We begin with a minibinder of 68 residues, two helices preceded by a short loop, lying across strands and a neighbouring helix of its target, a demethylmenaquinone methyltransferase from Bacillales. Every structure and binding effect here is computed, and none is measured.

Here is the target: MSQEELDQQSKLEKVHNVFEKVSPGYDKMNAVISFQLHKGWRKETMDDMMIVQGAKALDVCCGTADWTLSMAEAVGEEGEVIGFDFSANMLAEGQKKVDASSFENITLIEGNAMELPFEDNSFDYVTIGFGLRNVPDYLTVLKEINRVLKPGGLFACLETSQPTLPVYRQLYFGYFKYVMPLFGRVFAKSYKEYAWLNDSTRLFPDKERLAQLLVKAGFVAVTYKSFSGGAAATHMGVKKS

And here is the starting design: MRELTLEELEKFHSKKMRRDLEAIEEVIENAGEMSPEEVIAKLREALESMEFYFQRFLAAVEELERRQ

Backbone model:
Amino acid sequence: MSQEELDQQSKLEKVHNVFEKVSPGYDKMNAVISFQLHKGWRKETMDDMMIVQGAKALDVCCGTADWTLSMAEAVGEEGEVIGFDFSANMLAEGQKKVDASSFENITLIEGNAMELPFEDNSFDYVTIGFGLRNVPDYLTVLKEINRVLKPGGLFACLETSQPTLPVYRQLYFGYFKYVMPLFGRVFAKSYKEYAWLNDSTRLFPDKERLAQLLVKAGFVAVTYKSFSGGAAATHMGVKKS
Amino acid sequence: MRELTLEELEKFHSKKMRRDLEAIEEVIENAGEMSPEEVIAKLREALESMEFYFQRFLAAVEELERRQ
Repeated sequence: MSQEELDQQSKLEKVHNVFEKVSPGYDKMNAVISFQLHKGWRKETMDDMMIVQGAKALDVCCGTADWTLSMAEAVGEEGEVIGFDFSANMLAEGQKKVDASSFENITLIEGNAMELPFEDNSFDYVTIGFGLRNVPDYLTVLKEINRVLKPGGLFACLETSQPTLPVYRQLYFGYFKYVMPLFGRVFAKSYKEYAWLNDSTRLFPDKERLAQLLVKAGFVAVTYKSFSGGAAATHMGVKKS
Repeated sequence: MRELTLEELEKFHSKKMRRDLEAIEEVIENAGEMSPEEVIAKLREALESMEFYFQRFLAAVEELERRQ
């Protein structure tokens, strides 16, 4: 392990240790905050999908159908939503929510996302929320999602990541560009830290790798944006027309 | 299913990018009250969001033109 890697590992350990010293009462508050953040991230993603009424949508790895219910509201009575998950237990809980709702356009289906039981070109929108990391083969699932989308259809993937990025790199770049007018003096003294910050692909979540997987799966117009300092990201891709 | 017009697409994406620009301006104005880590993270997130909406707008316009 290089000295640079040891220094970086030490800095990451210091940040990690600070967060781990938080009291048990803080852990309970973090769980509540995390739940509200997930709702906010999903709401923003839904807004950005610009779902039109009457559309047919598929929620892959729907779990207990929270996103499925949101999509049913967006597509309206003339639209249709299918929630799809591997876990019968999760779908049973989801069905209770669907039954308690006023929506009549939701169908929940048990199955394996590696082999979606739908025809080619069936859906206007497909979502996957917080489930892609758990599938055995990302590319196979992404190709299946691409297959069942209509040409021009939209795929959205919302996924959390562990907050592990060393903020120090973004800090140094920001100071260099926007807040440190004396950069020349600081740069000469901090070249080691600056060189360290240039390894961006190593320090960020796998957002770019996932974008490359979407392209490999046949999506075009692939892009992503992050939430909450990199704690989550939405990726979007369009099925080629 | 109702299709979005070019005007609706322009209005939606420009509103989102304006929000991102305002976030950048706020970070710049308040940089002295923020840690440098916070400044960098917020600027990168806003710039990433602006790129996201620009690319989404281009894709939506291309699809609208293809259907015509």

The binder's opening loop and first helix gather around target Met50, while its Lys16 and Arg19 reach an acidic patch, target Glu44 and Asp48. Its second helix follows the target from Thr223 to Gly229. Each round makes one mutation in the working design, our best so far, and only an improvement is carried forward.

## Round 1: Glu48

We change glutamate 48 to lysine. The glutamate forms a salt bridge with target Lys207, hydrogen-bonds to Ser226, and rests against Tyr224 and Lys225. If this mutation is applied, binding is predicted to go down. The variant has no reliable placement, probably because a positive charge now faces the target's lysines. We keep glutamate.

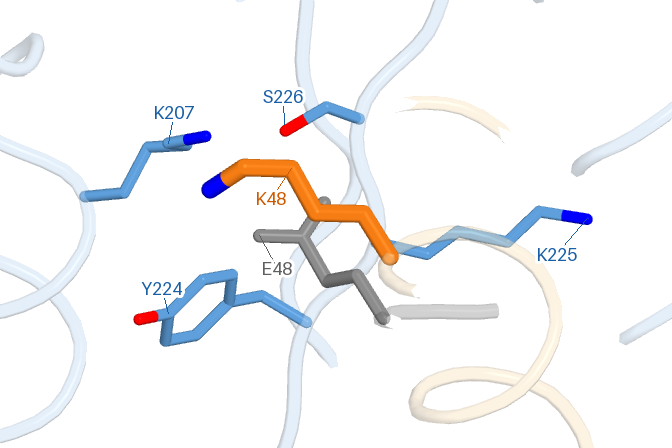
Glutamate 48 to lysine, overlaid on the earlier pose, with the old side chain gray, the new one orange, and target Lys207, Tyr224, Lys225 and Ser226 blue. Throughout, dashed lines are the polar contacts of just the one model drawn; the discussion ignores those that don't recur across predictions.

## Round 2: Glu37

Next comes glutamate 37 to asparagine, at a second-helix position with no lasting target contact. Set against the working design, the variant is indistinguishable in predicted binding. The binder shifts, but asparagine finds no steady partner either, so glutamate stays.

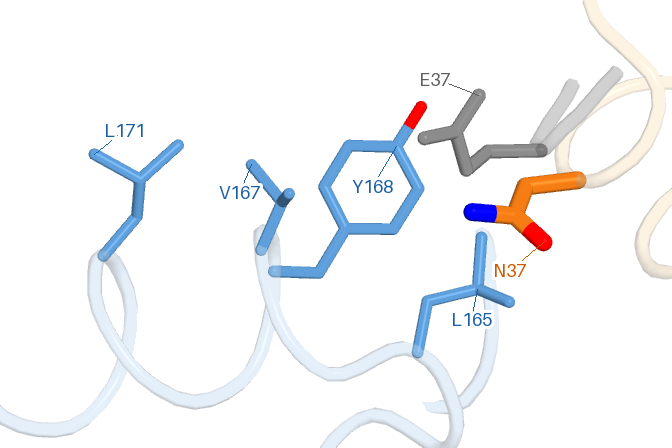
Glutamate 37 to asparagine, with target Leu165, Val167, Tyr168 and Leu171.

## Round 3: Tyr53

Now take tyrosine 53 to arginine. The tyrosine hydrogen-bonds to target Glu44, Asp48 and Lys225, and leans on Asp48 and Lys225. Following this mutation, the binder is expected to bind less tightly, and its position becomes uncertain. Arginine might seem suited to those acids, but it plausibly repels the lysine and loses the ring's packing. Tyrosine remains.

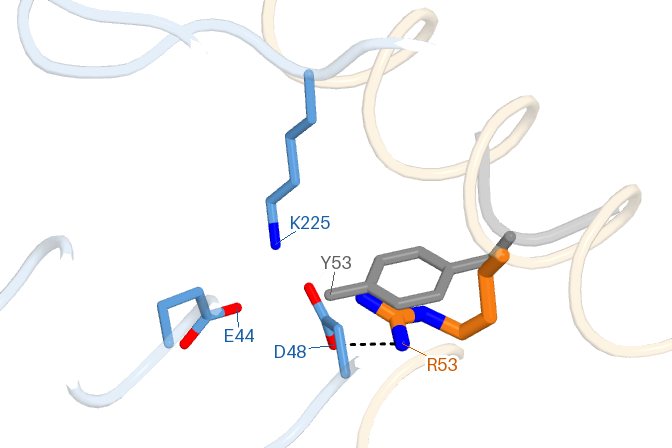
Tyrosine 53 to arginine, with target Glu44, Asp48 and Lys225.

## Round 4: Arg19

On the first helix, we try arginine 19 to phenylalanine. The arginine makes a salt bridge with target Glu44, but also lies near the like charge of Lys225. If we make this swap, predicted binding falls, and no dependable pose emerges. The salt bridge seems worth more than any relief from repulsion, and we retain arginine.

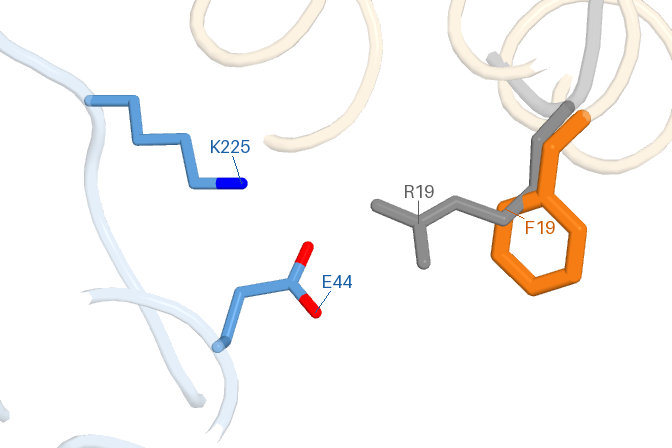
Arginine 19 to phenylalanine, overlaid on the earlier pose, with target Glu44 and Lys225.

## Round 5: Ile40

Consider isoleucine 40 to valine, on the second helix. The isoleucine only grazes target Arg169 and Phe173. Compared with the working design, the variant shows about the same computed binding. Valine, one carbon smaller, has no regular contact, suggesting that the grazing contributes little. We leave isoleucine in place.

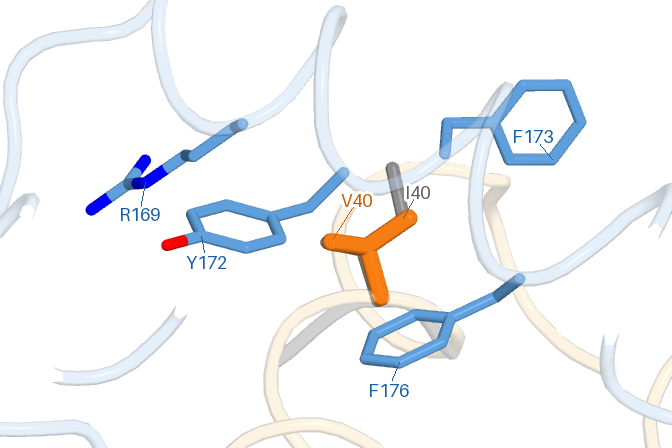
Isoleucine 40 to valine, with the old binder overlaid on the new pose beside target Arg169, Tyr172, Phe173 and Phe176.

## Round 6: Phe52

Here we have phenylalanine 52 to tyrosine. This second-helix ring nestles among target Asp48, Thr223, Tyr224, Lys225 and Met236. With the hydroxyl added, the binder is predicted to hold less tightly, and it cannot be placed with confidence. A snug site may lack the room or the hydrogen-bond partner that a buried hydroxyl needs. Phenylalanine stays.

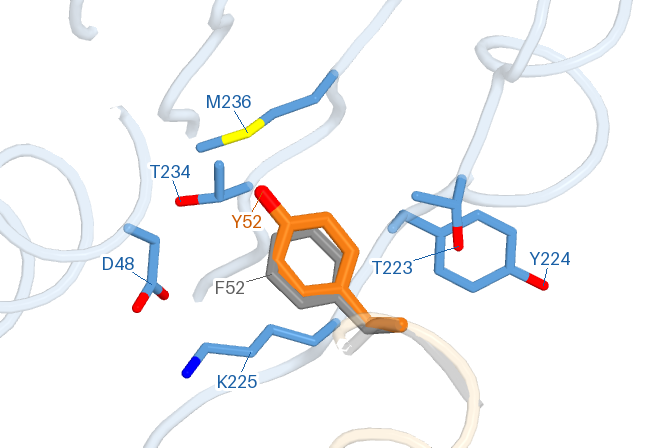
Phenylalanine 52 to tyrosine, overlaid on the earlier pose, with target Asp48, Thr223 to Lys225, Thr234 and Met236.

## Round 7: Leu4

In the opening loop, we change leucine 4 to methionine. The leucine lies against target Met50 and Val52. If this mutation goes in, modelled binding goes down. There is no trustworthy pose to inspect, but a longer, more flexible side chain may cost more to hold still on this patch. We set the variant aside.

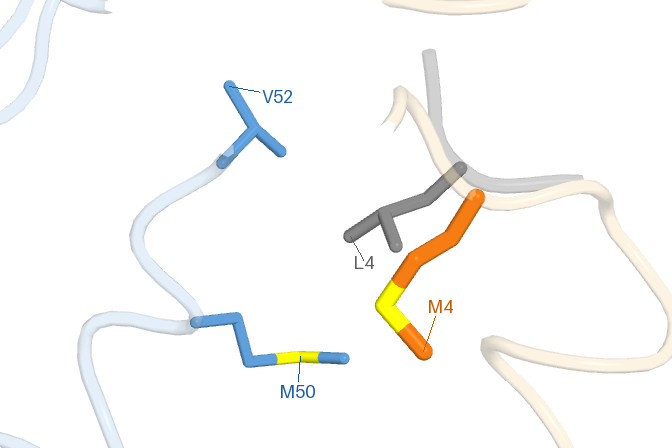
Leucine 4 to methionine, overlaid on the earlier pose, with target Met50 and Val52.

## Round 8: Glu3

Next door is glutamate 3 to tyrosine. The glutamate has no consistent partner on the target. Set against the working design, this variant is superior in predicted binding, and we adopt it.

Tyrosine has no consistent partner either. Instead the binder shifts: its Ala41 meets target Leu165, its Leu4 leaves target Val52, and its Glu63 loses a hydrogen bond to target Ser241. These contacts do not clearly explain the gain.

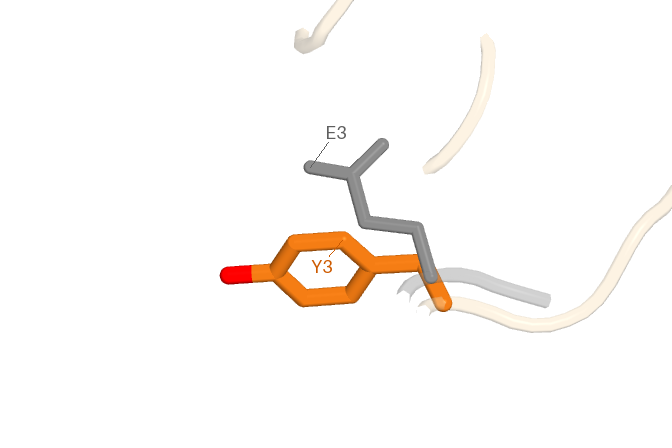
Glutamate 3 to tyrosine, with no target residue near enough to draw.

## Round 9: Gln55

Back on the second helix, we try glutamine 55 to glutamate. The glutamine rests on target Thr223. Following this mutation, the binder is expected to bind about as tightly as the working design. Glutamate keeps the same contact, which apparently cares little about charge. We keep glutamine.

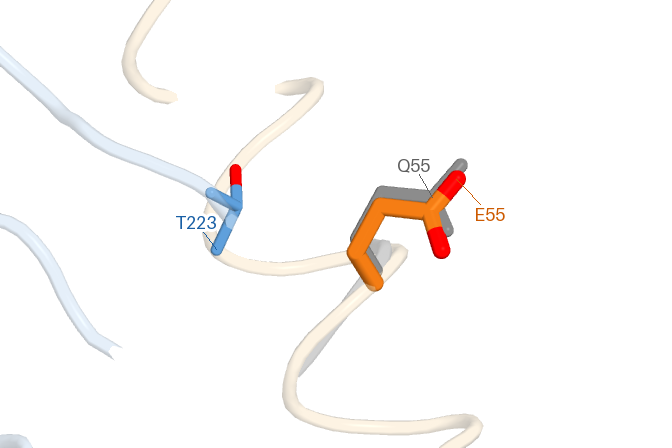
Glutamine 55 to glutamate, with target Thr223.

## Round 10: Arg44

Now for arginine 44 to alanine. This second-helix arginine touches target Phe204 in the starting design, but has no steady contact in the working design. If we apply the mutation, predicted binding goes up sharply, so alanine joins Tyr3 in the working design.

Alanine makes no steady contact either, so the contacts leave this unexplained. Perhaps removing a bulky, charged side chain eases the approach, or alanine steadies the helix.

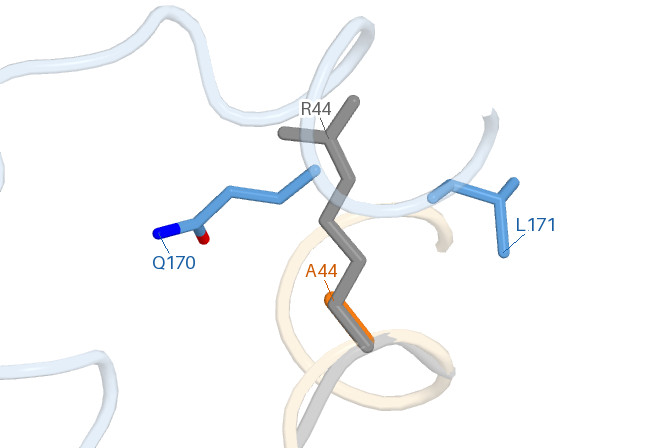
Arginine 44 to alanine, with the old binder overlaid on the new pose beside target Gln170 and Leu171.

## Round 11: Gln55

We turn to glutamine 55 to asparagine, shortening the side chain that meets target Thr223. Beside the working design, the variant's computed binding is essentially the same. The shorter amide still reaches the threonine, which may be all that matters here. Glutamine stays.

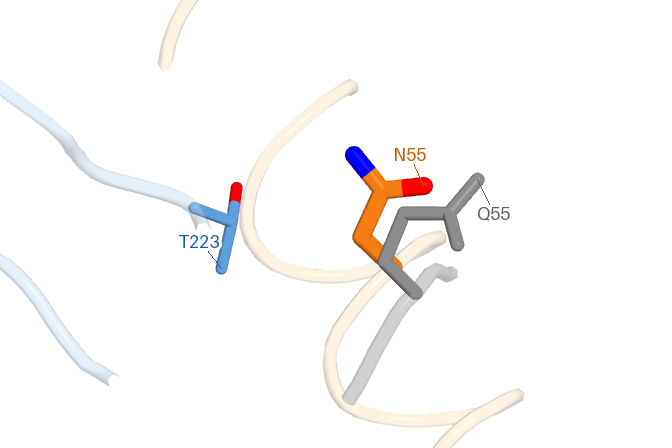
Glutamine 55 to asparagine, with target Thr223.

## Round 12: Leu4

Our mutation is leucine 4 to proline, where the leucine now rests on target Met50 alone. Following this change, the binder is predicted to bind more tightly, and we carry proline forward.

Proline keeps that contact while the loop rearranges. Binder Met1 leaves target Val52, Ala55 and Asp124, settles on Met50, and forms a backbone-to-backbone hydrogen bond with target Gln53. Binder Tyr3 now covers target Val52. Proline restricts the backbone and may set the loop in a useful shape, which flexible methionine would not do.

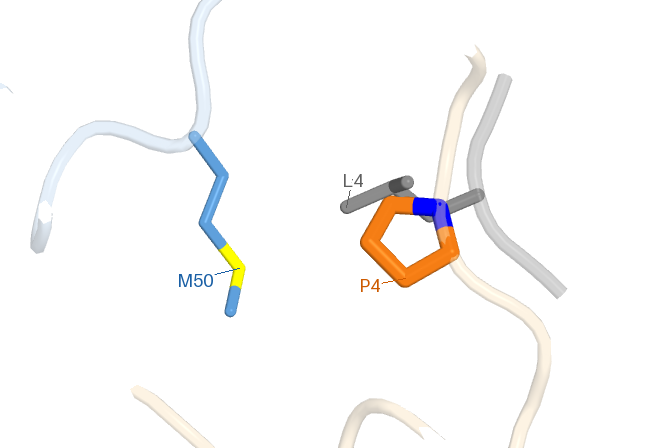
Leucine 4 to proline, with target Met50.

## Round 13: Phe52

Next is phenylalanine 52 to valine. The ring currently contacts target Asp48, Thr223 to Lys225, Thr234 and Met236. Set against the working design, the variant is far inferior in predicted binding, with no convincing pose. Valine probably leaves much of the site empty, and it is less at home in a helix. Together with the tyrosine result, this suggests a close fit for phenylalanine, which we keep.

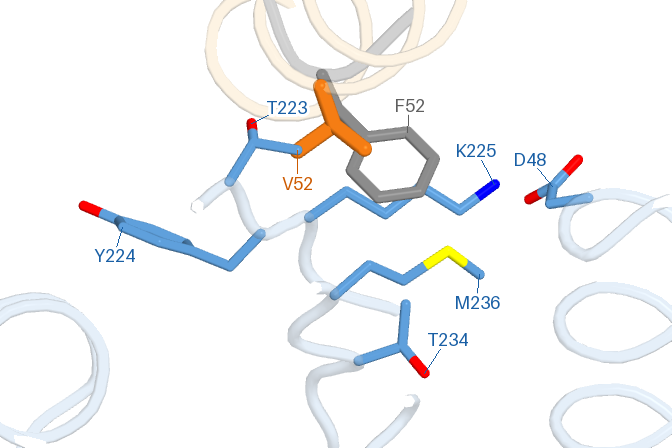
Phenylalanine 52 to valine, overlaid on the earlier pose, with target Asp48, Thr223 to Lys225, Thr234 and Met236.

## Round 14: Phe12

On the first helix, we change phenylalanine 12 to leucine. This ring presses on target Met50. If the mutation is applied, computed binding drops steeply, and the binder's placement becomes unclear. Leucine is still hydrophobic, but may lack the reach and the flat face that suit a methionine's sulfur. We retain the ring.

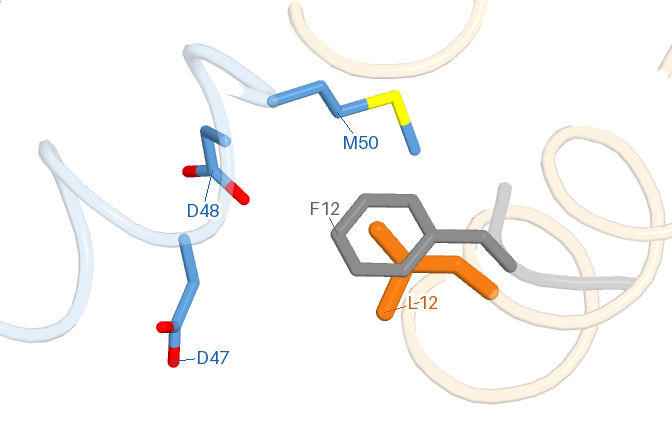
Phenylalanine 12 to leucine, overlaid on the earlier pose, with target Asp47, Asp48 and Met50.

## Round 15: Gln55

Glutamine 55 to asparagine comes up again, now with Pro4 in the binder. The glutamine still sits against target Thr223. After the mutation, the binder is expected to hold about as tightly as the working design. Asparagine preserves the contact, so the rearranged loop seems not to affect this position. Glutamine remains.

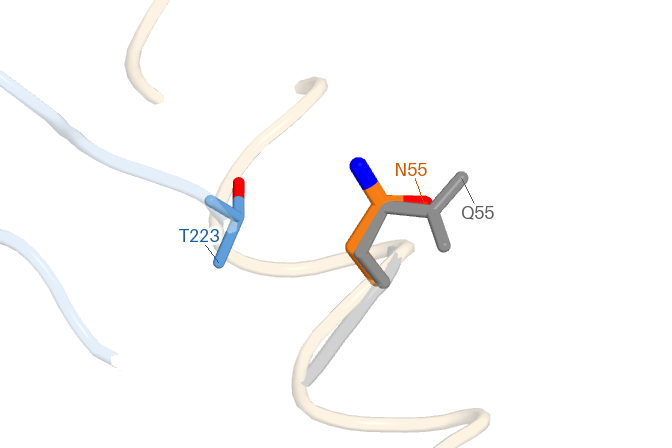
Glutamine 55 to asparagine, beside target Thr223.

## Round 16: Glu51

Take glutamate 51 to aspartate, at a second-helix position that just brushes target Thr223. When we compare the variant with the working design, predicted binding is indistinguishable. Aspartate keeps the charge and the faint contact, so the target probably sees little difference. We stay with glutamate.

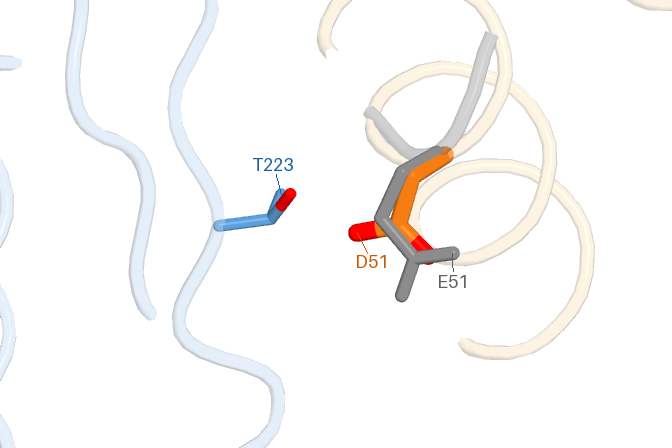
Glutamate 51 to aspartate, with target Thr223.

## Round 17: Leu9

Now we try leucine 9 to phenylalanine. This first-helix leucine also lies on target Met50. Following the mutation, the binder is predicted to bind less tightly, so leucine stays.

The ring still meets Met50, while binder Phe12 gains contact with target Asp47 and binder Lys16 forms a salt bridge with target Glu44. But binder Met1 loses both target Met50 and its backbone bond to Gln53. The larger side chain may crowd out the loop.

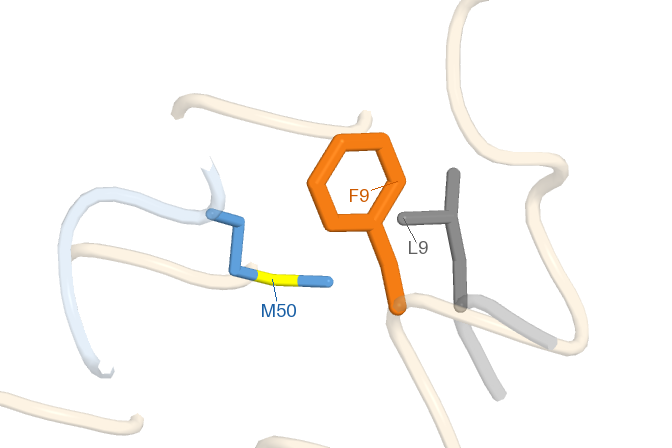
Leucine 9 to phenylalanine, with target Met50.

## Round 18: Glu45

We change glutamate 45 to valine. This second-helix glutamate lies against target Ser226 and hydrogen-bonds to the backbone of Gly229. If this mutation is applied, predicted binding stays roughly flat. Valine only skims Ser226, the pose moves, and binder Lys16 loses its salt bridge to target Asp48. Those interactions may be dispensable, or the shift may compensate. We keep glutamate.

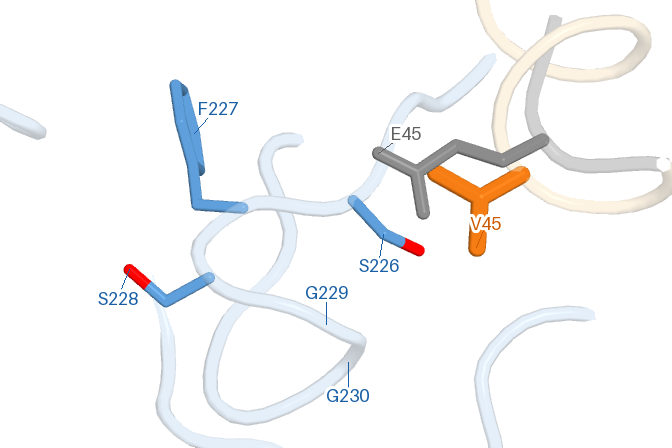
Glutamate 45 to valine, with target Ser226, Phe227, Ser228, Gly229 and Gly230.

## What the predictions favor

The best design carries glutamate 3 to tyrosine, leucine 4 to proline and arginine 44 to alanine. Its predicted binding is far better than the starting design's, and its interface is modelled with confidence.

Here is its sequence: MRYPTLEELEKFHSKKMRRDLEAIEEVIENAGEMSPEEVIAKLAEALESMEFYFQRFLAAVEELERRQ

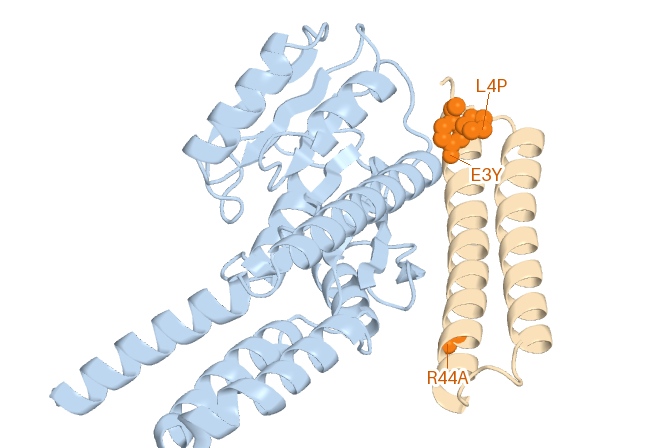
The whole final complex, with the target pale blue, the binder pale orange, and side chains that differ from the start as orange spheres.

So what does this target want? Along its strands, the predictions favor phenylalanine at binder position 52, with neither an added hydroxyl nor a much smaller replacement, and an acid at position 48 facing target Lys207. At the patch formed by target Glu44, Asp48 and Lys225, they favor the binder's hydrogen-bonding Tyr53 and positively charged Arg19.

Around target Met50, they favor a fitted hydrophobic cluster from the binder: an aromatic ring at 12, leucine rather than a larger ring at 9, and proline rather than flexible methionine at 4. They also prefer tyrosine at 3 and, strongly, alanine at 44, although neither gain comes with a direct contact to explain it.

Binder positions 37, 40, 45, 51 and 55 tolerate the mutations tried, without benefit. What the predictions advise against is reversing the charge at 48, putting arginine at 53, giving up the salt bridge at 19 and, above all, shrinking the rings at 12 and 52.